Q: The target is a phosphoesterase from Eubacteriales: MIRALILSDIHGEENNLRWLLEEVWKQVGPIDAYICLGDGVRDFDRAEAFIRERDPHATMYAVRGNCDFTANHPDRLVIHLGGLKIYMTHGHIHRVKSGLDYLYGAARAEGVDIALYGHTHRANVEYTQPWMINPGAAQDDCCAMLEIENSKPHVKMISLGFK

The starting nanobody is: AVQLQASGGGFVQPGGSLRLSCAASGFTFLIQRMGWFRQAPGKEREFVSAIIVIVGNTYYADSVKGRFTISRDNSKNTVYLQMNSLRAEDTATYYCAAATDLTLEYDEELVYDYWGQGTQVTVSS

This is the structural model for those sequences.
């Protein structure tokens, strides 16, 4: 089983990110990958040492968002986890605040199994092909856990602000 | 462990309405999706509706779209199924179910970890 924590929209809340990570760690075993979907990639990168104290072998993936002005991270990325092909984007380049059609088209063109996006600050799961997931905003204590077993994805939507 | 209690079944005439309730108790923080299934006599249990608890997205079998509405009240850990424009073919035992994770197969029985007892809905003249 491969376990990945999906974060987005940290927006400079470094102390809140650490708190969110600690709360998540109470509930799960080792995490193999940490994914940041933008608008806080600097905070995510700065958390690497903290993350590696808990999960020393974790892979960290990040894409930049529209508020990451000075970041050198890509606008989009395709990764492979647990036999699945996963599209990562903040979503601003696909205008996800106006609907998911452009993101869906881009993800299908890449042939991915899952598309991850942020930007809206609104958690979402769409049961399409590809499956489309927004973890919500980390600044609002939202994230998602992706667990892959036998090439089959399982998702838990997490909201520690309780709603 | 999660316990589910379904209620609200009864007898109704065609065109009528009923509201089913499913109250969750125990480790309710584990619940990621709640759903309704139904089983008519001599038939296999079939998917009716589901709701993703945190996100609020809803899903319906084609046979009930536009007539049934699933909703939730997180303050009471309760999911409702509002059934309008009821037909004879809606007669069944209705079961609520809960899943502890989200999978693509949201309409399959196998992906639901906890099940309530049934509540009978009878639609007849």
């Amino acid at each position: 089983m491969i376990r990945a924590l999906i974060l987005s929209d940290i927006h400079g809340e470094e102390n809140n990110l650490r708190w969110l990570l600690e709360e998540v760690w109470k509930q799960v075993g080792p995490i193999d990958a940490y994914i940041c979907l933008g608008d806080g990639v600097r905070d995510f990168d700065r958390a690497e040492a903290f993350i590696r104290e808990r999960d020393p072998h974790a892979t960290m993936y990040a894409v930049r968002g529209n508020c990451d002005f000075t970041a050198n991270h890509p606008d989009r990325l395709v990764i492979h986890l647990g036999g699945l092909k996963i599209y990562m984007t903040h979503g601003h380049i696909h205008r996800v605040k106006s609907g998911l059609d452009y993101l869906y088209g881009a993800a299908r063109a890449e042939g991915v199994d899952i598309a991850l996006y942020g930007h809206t600050h609104r958690a979402n799961v769409e049961y399409t092909q590809p499956w489309m997931i927004n973890p919500g905003a980390a600044q609002d204590d939202c994230c998602a856990m992706l667990e892959i077993e036998n090439s089959k994805p399982h998702v838990k939507m997490i909201s520690l602000g309780f709603k | 462990a999660v316990q589910l209690q379904a209620s609200g079944g009864g007898f109704v005439q065609p065109g009528g309405s009923l509201r089913l309730s499913c109250a969750a108790s125990g480790f309710t923080f584990l619940i990621q999706r709640m759903g309704w299934f139904r089983q008519a006599p001599g038939k296999e249990r079939e998917f009716v509706s589901a709701i993703i608890v945190i996100v609020g997205n809803t899903y319906y079998a084609d046979s009930v779209k536009g007539r049934f509405t699933i909703s939730r009240d997180n303050s009471k850990n309760t999911v409702y199924l509002q059934m309008n424009s009821l037909r004879a073919e809606d007669t069944a035992t209705y079961y609520c179910a809960a899943a502890t994770d989200l999978t693509l197969e949201y309409d399959e029985e196998l992906v639901y970890d906890y099940w309530g007892q049934g509540t009978q809905v009878t639609v007849s003249s």

A: All structures, and all effects of changes on binding, are computed rather than measured.

Q: Numbering sequentially along each chain, binder Ile52 in CDR2 rests against target Val125 and Tyr127. What does p.Ile52Glu do?

A: It is predicted to boost binding, and this design becomes the parent sequence, on which changes are made and compared until another replaces it. Glu52 both touches and hydrogen-bonds to target Tyr127, which isoleucine's side chain cannot do. That bond may outweigh the losses: the Val125 contact, hydrogen bonds from binder Asn57 to target Asn124 and binder Thr103 to Tyr127, and binder Tyr106's contact with Tyr127.

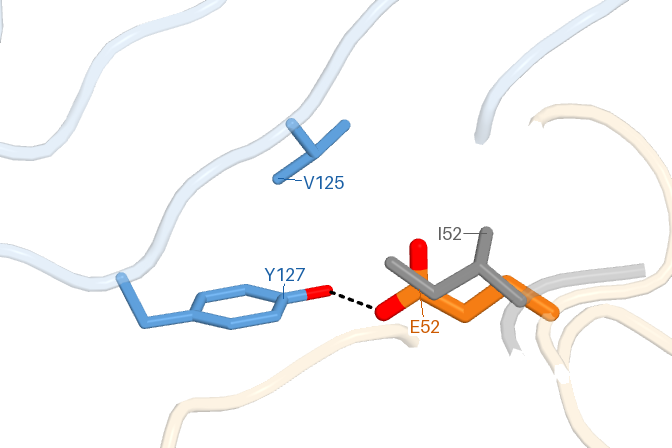
The change p.Ile52Glu, with the old side chain gray, the new one orange, and target Val125 and Tyr127 blue. Here and below, any dashes link polar atoms that lie close in one sampled model; the text counts only contacts that most of the models share.

Q: Binder Val55 in CDR2 nestles against target Ala123, Asn124 and Met157. How does p.Val55Leu fare?

A: It is predicted to diminish binding sharply. No reliable bound structure emerges; leucine may be too long for this spot.

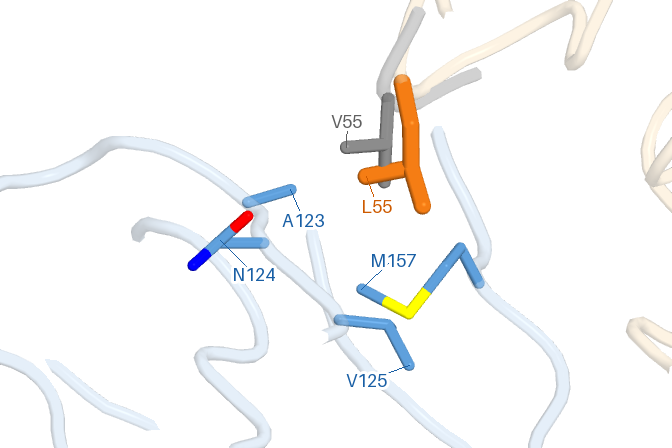
The change p.Val55Leu with target Ala123, Asn124, Val125 and Met157.

Q: In CDR3, binder Leu102 contacts target Val155, and their backbones share a hydrogen bond. What about p.Leu102Tyr?

A: This is predicted to be strongly deleterious. The binder's placement becomes uncertain, perhaps because a bulky ring prevents the backbones from pairing.

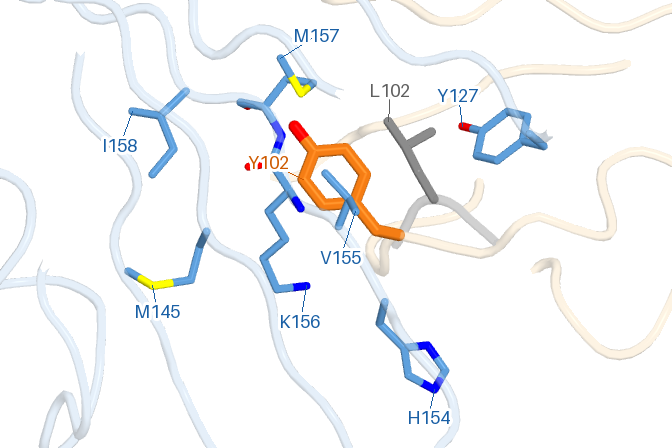
The change p.Leu102Tyr, overlaid on the parent pose, with target residues including Val155 and Met157.

Q: Binder Phe29 in CDR1 only grazes target Gln27. What happens with p.Phe29Tyr?

A: The added hydroxyl is predicted to diminish binding greatly, leaving no dependable model of the complex. So light a contact does not explain the effect.

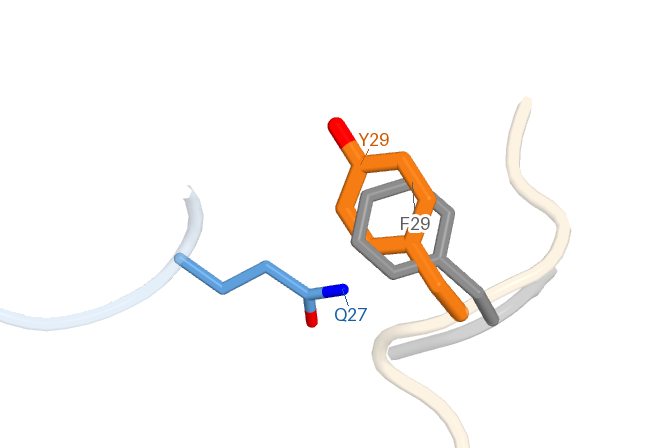
The change p.Phe29Tyr, overlaid on the parent pose, with target Gln27.

Q: And p.Thr103Pro, where the binder's CDR3 threonine leans on target His154?

A: It is predicted to be highly deleterious. No clear binding arrangement remains. Proline restricts the backbone and might distort neighboring binder Leu102.

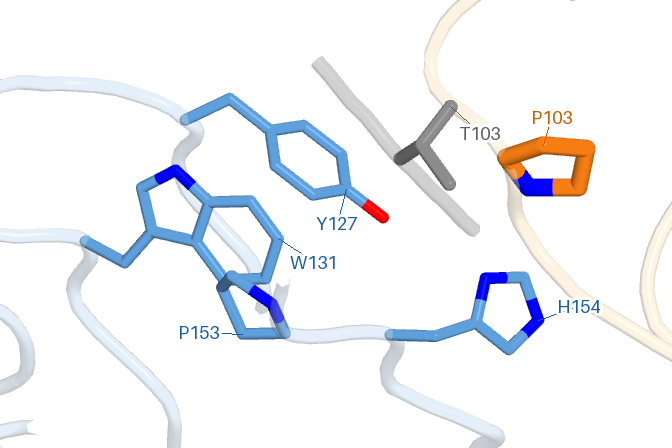
The change p.Thr103Pro with target Tyr127, Trp131, Pro153 and His154.

Q: Binder Arg33 in CDR1 hydrogen-bonds to target Tyr127. What does p.Arg33Lys do?

A: Lysine is predicted to diminish binding severely, and its contacts cannot be assigned. Positive charge alone seems insufficient; arginine's reach and flat, hydrogen-bonding tip probably matter.

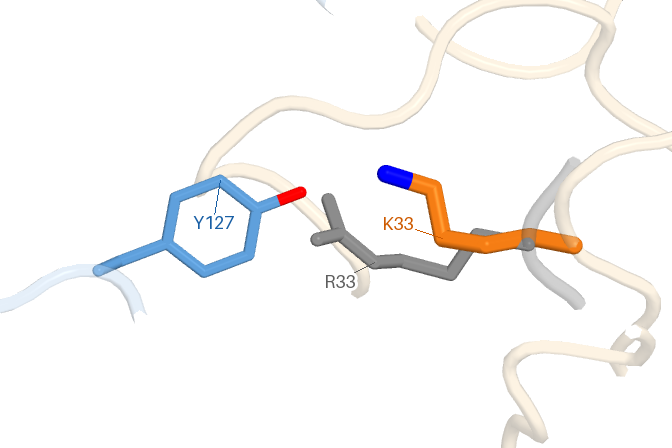
The change p.Arg33Lys beside target Tyr127.

Q: Binder Gln32 in CDR1 lies against target Lys156 and hydrogen-bonds to the backbone of target Met157. How about p.Gln32Glu?

A: That is predicted to be very deleterious, with no trustworthy pose. Glutamine's amide can donate a hydrogen bond to a backbone carbonyl, whereas charged glutamate cannot, a likely explanation.

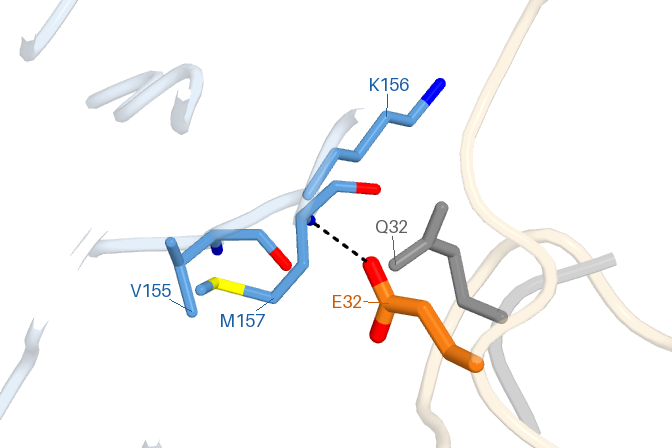
The change p.Gln32Glu with target Val155, Lys156 and Met157.

Q: Binder Asp101 in CDR3 touches target His154 and forms a salt bridge with target Lys156, while sitting near the target's similarly charged Glu147. What follows from p.Asp101Phe?

A: It is predicted to diminish binding. Phe101 keeps only the His154 contact. Binder Thr100 also loses its backbone hydrogen bond to Lys156, and binder Thr103 leaves His154, suggesting that the ring displaces the loop.

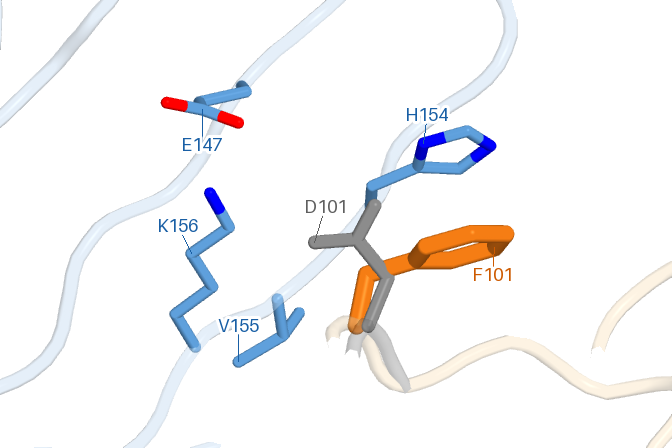
The change p.Asp101Phe with target Glu147, His154 and Lys156.

Q: What about p.Thr100Asp/p.Asp101Ala, replacing both of those binder partners of target Lys156?

A: The pair is predicted to be deleterious. Asp100 loses the backbone bond and scarcely meets Lys156, while Ala101 touches target His154 and Lys156, and binder Gln32 gains packing against target Met157. Losing the bond and salt bridge may contribute, but neither change is isolated.

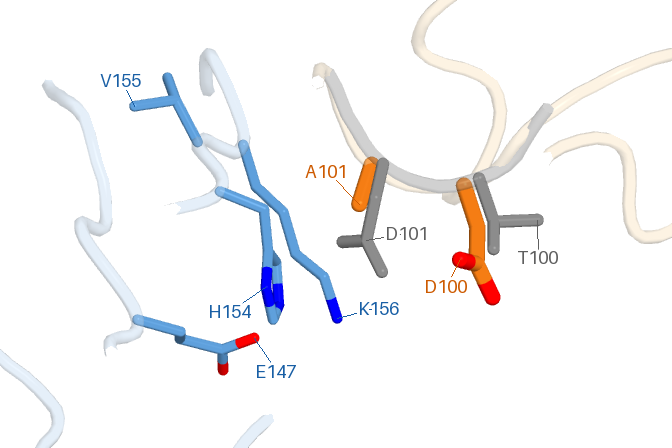
The changes p.Thr100Asp/p.Asp101Ala with target Glu147, His154 and Lys156.

Q: Returning to binder Gln32, with its contacts to target Lys156 and the Met157 backbone, what does p.Gln32Asp do?

A: It is predicted to diminish binding steeply, and the complex cannot be modelled with confidence. Like glutamate, aspartate lacks the amide donor, and the nearby lysine's charge apparently does not compensate.

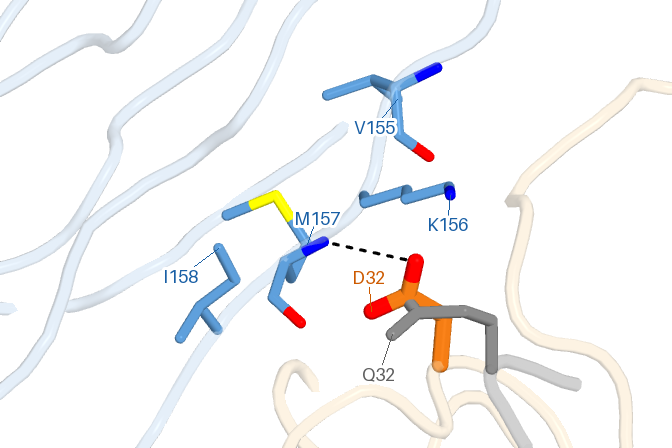
The change p.Gln32Asp with target Val155, Lys156, Met157 and Ile158.

Q: And p.Phe29Thr, at the binder position that brushes target Gln27?

A: Threonine is predicted to be strongly deleterious, giving no settled pose. Contacts again offer little explanation. Since tyrosine also fares poorly, phenylalanine may support the shape of CDR1.

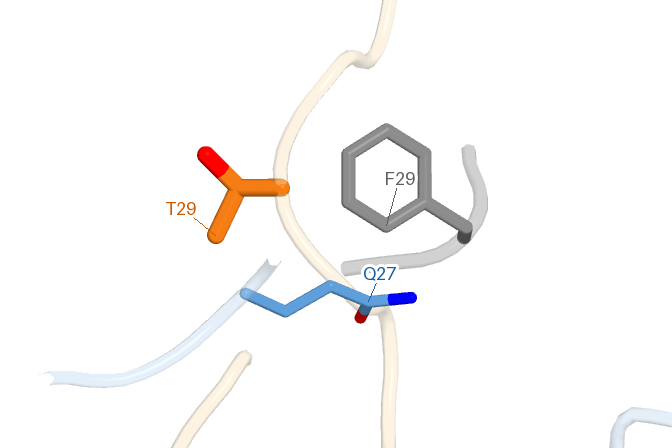
The change p.Phe29Thr, overlaid on the parent pose, with target Gln27.

Q: Binder Leu104 in CDR3 rests on target Tyr127. How does p.Leu104Asp fare?

A: It is predicted to be beneficial, and joins Glu52 in the parent sequence. Asp104 keeps the Tyr127 contact and adds target Trp131. Both rings carry polar groups, so a short polar side chain may suit this patch.

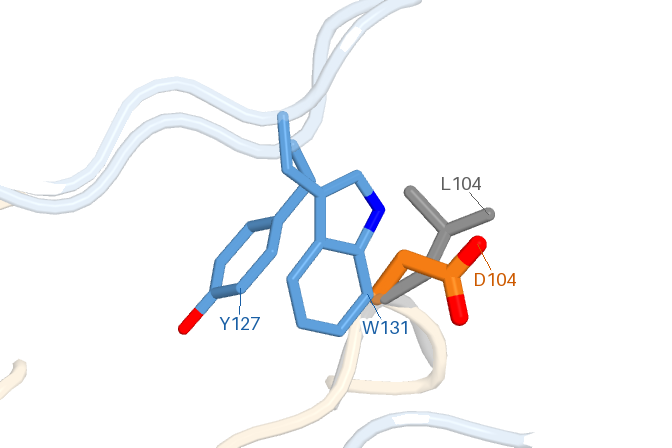
The change p.Leu104Asp with target Tyr127 and Trp131.

Q: Neighboring binder Glu105 has no consistent contact with the target. What happens with p.Glu105Tyr?

A: The change is predicted to diminish binding. Tyr105 finds no lasting partner either, although binder Phe29 settles against target Gln27. These contacts do not account for the decline.

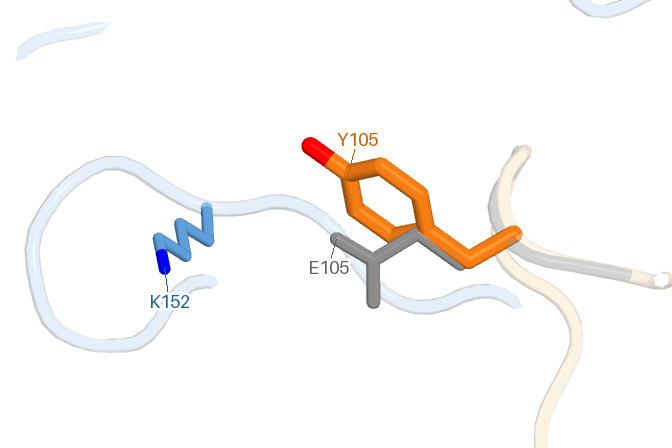
The change p.Glu105Tyr with target Lys152.

Q: Binder Glu52 hydrogen-bonds to target Tyr127, and binder Val55 meets target Ala123, Asn124 and Met157. What about p.Glu52Ala/p.Val55Gly?

A: Together they are predicted to be severely deleterious, and the binder cannot be placed reliably. Trimming both side chains presumably removes a hydrogen bond and nonpolar packing, though their separate costs are unknown.

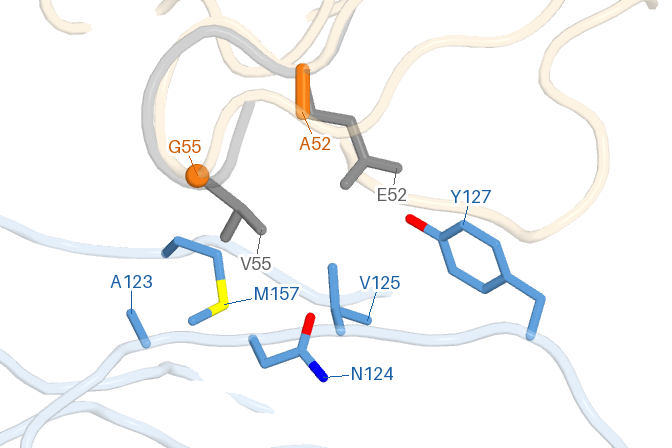
The changes p.Glu52Ala/p.Val55Gly, overlaid on the parent pose, with target Ala123, Asn124, Tyr127 and Met157.

Q: Binder Tyr59 in CDR2 lies against target Tyr127, while binder Asp101 still meets target His154 and Lys156 near Glu147. What does p.Tyr59Phe/p.Asp101Ala do?

A: This design is predicted to boost binding, and both changes enter the parent sequence. Phe59 retains the Tyr127 contact, and Ala101 touches His154 and Lys156. The salt bridge and binder Thr100's backbone bond disappear, so neither seems essential. Relief of repulsion from Glu147 or a less polar ring at 59 may help, but neither change can be credited alone.

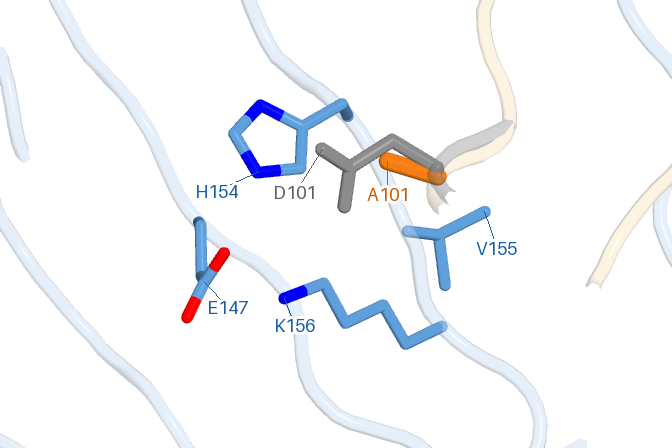
The change p.Asp101Ala with target Glu147, His154 and Lys156.

Q: How about p.Thr103Tyr, replacing the binder threonine beside target His154?

A: It is predicted to diminish binding greatly. The binder shifts, and Tyr103 meets target Tyr127 instead. The ring may not fit the original arrangement; taken with proline, this suggests limits on both bulk and backbone shape.

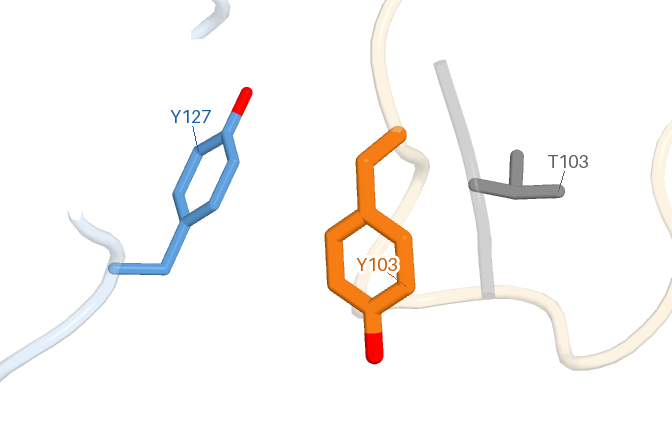
The change p.Thr103Tyr with target Tyr127, the parent binder overlaid on the variant's pose.

Q: Binder Phe59 contacts target Tyr127, and binder Ala101 contacts target His154 and Lys156. What comes of p.Phe59Tyr/p.Ala101Arg?

A: The combination is predicted to be deleterious. Tyr59 only skims Tyr127, while Arg101 retains both of alanine's contacts. Looser ring packing or positive charge beside Lys156 could be responsible.

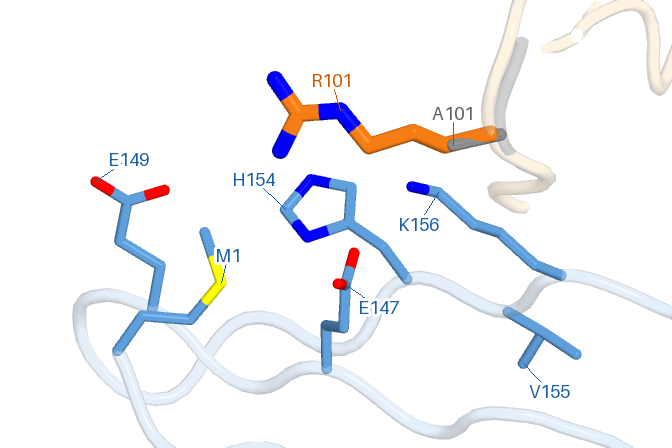
The change p.Ala101Arg with target Glu147, Glu149, His154 and Lys156.

Q: Binder Asn57 in CDR2 hydrogen-bonds to the backbone of target Val125. What does p.Asn57Asp do?

A: Aspartate is predicted to diminish binding. The bond disappears, leaving only faint contact with target Asn124 and Val125, probably because the amide donor is gone.

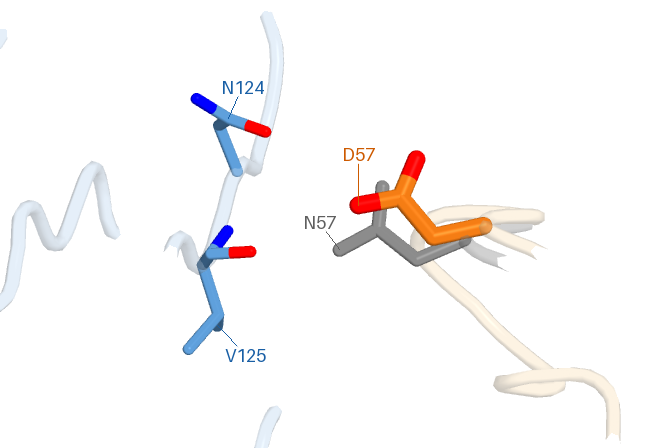
The change p.Asn57Asp with target Asn124 and Val125.

Q: Which design ranks highest overall?

A: The one carrying p.Ile52Glu/p.Tyr59Phe/p.Asp101Ala/p.Leu104Asp. Together these changes are predicted to boost binding greatly over the start, with a confidently modelled interface. Its sequence is: AVQLQASGGGFVQPGGSLRLSCAASGFTFLIQRMGWFRQAPGKEREFVSAIEVIVGNTFYADSVKGRFTISRDNSKNTVYLQMNSLRAEDTATYYCAAATALTDEYDEELVYDYWGQGTQVTVSS

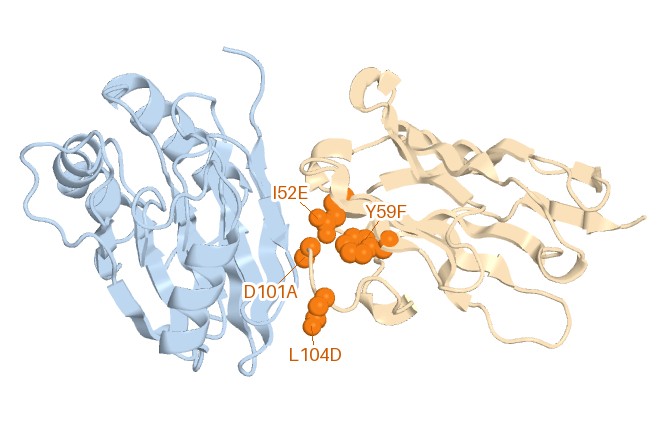
The whole final complex, with the target pale blue, the binder pale orange, and side chains that differ from the start as orange spheres.

Q: What does this target want from a binder?

A: The predictions favor engaging two patches. Around target Tyr127, they favor hydrogen bonds from binder Arg33 and Glu52, an aromatic ring at 59, and Asp104 reaching target Trp131. Nearby, the amide of binder Asn57 holds the backbone of target Val125.

Along the target strand from His154 to Ser159, they favor binder Leu102 pairing backbones with target Val155, binder Gln32 bonding to the backbone of target Met157, and nonpolar packing from binder Ile54 and Val55. Compact binder residues sit against target His154: Thr103, and Ala101, which is favored in combination with Phe59.

In the binder, they argue against acids replacing the amides at 32 and 57, lysine at 33, extra bulk at 55 or 101 through 103, proline at 103, and trimming 52 and 55 together. They also favor keeping Phe29 and Glu105, although target contacts explain little about either.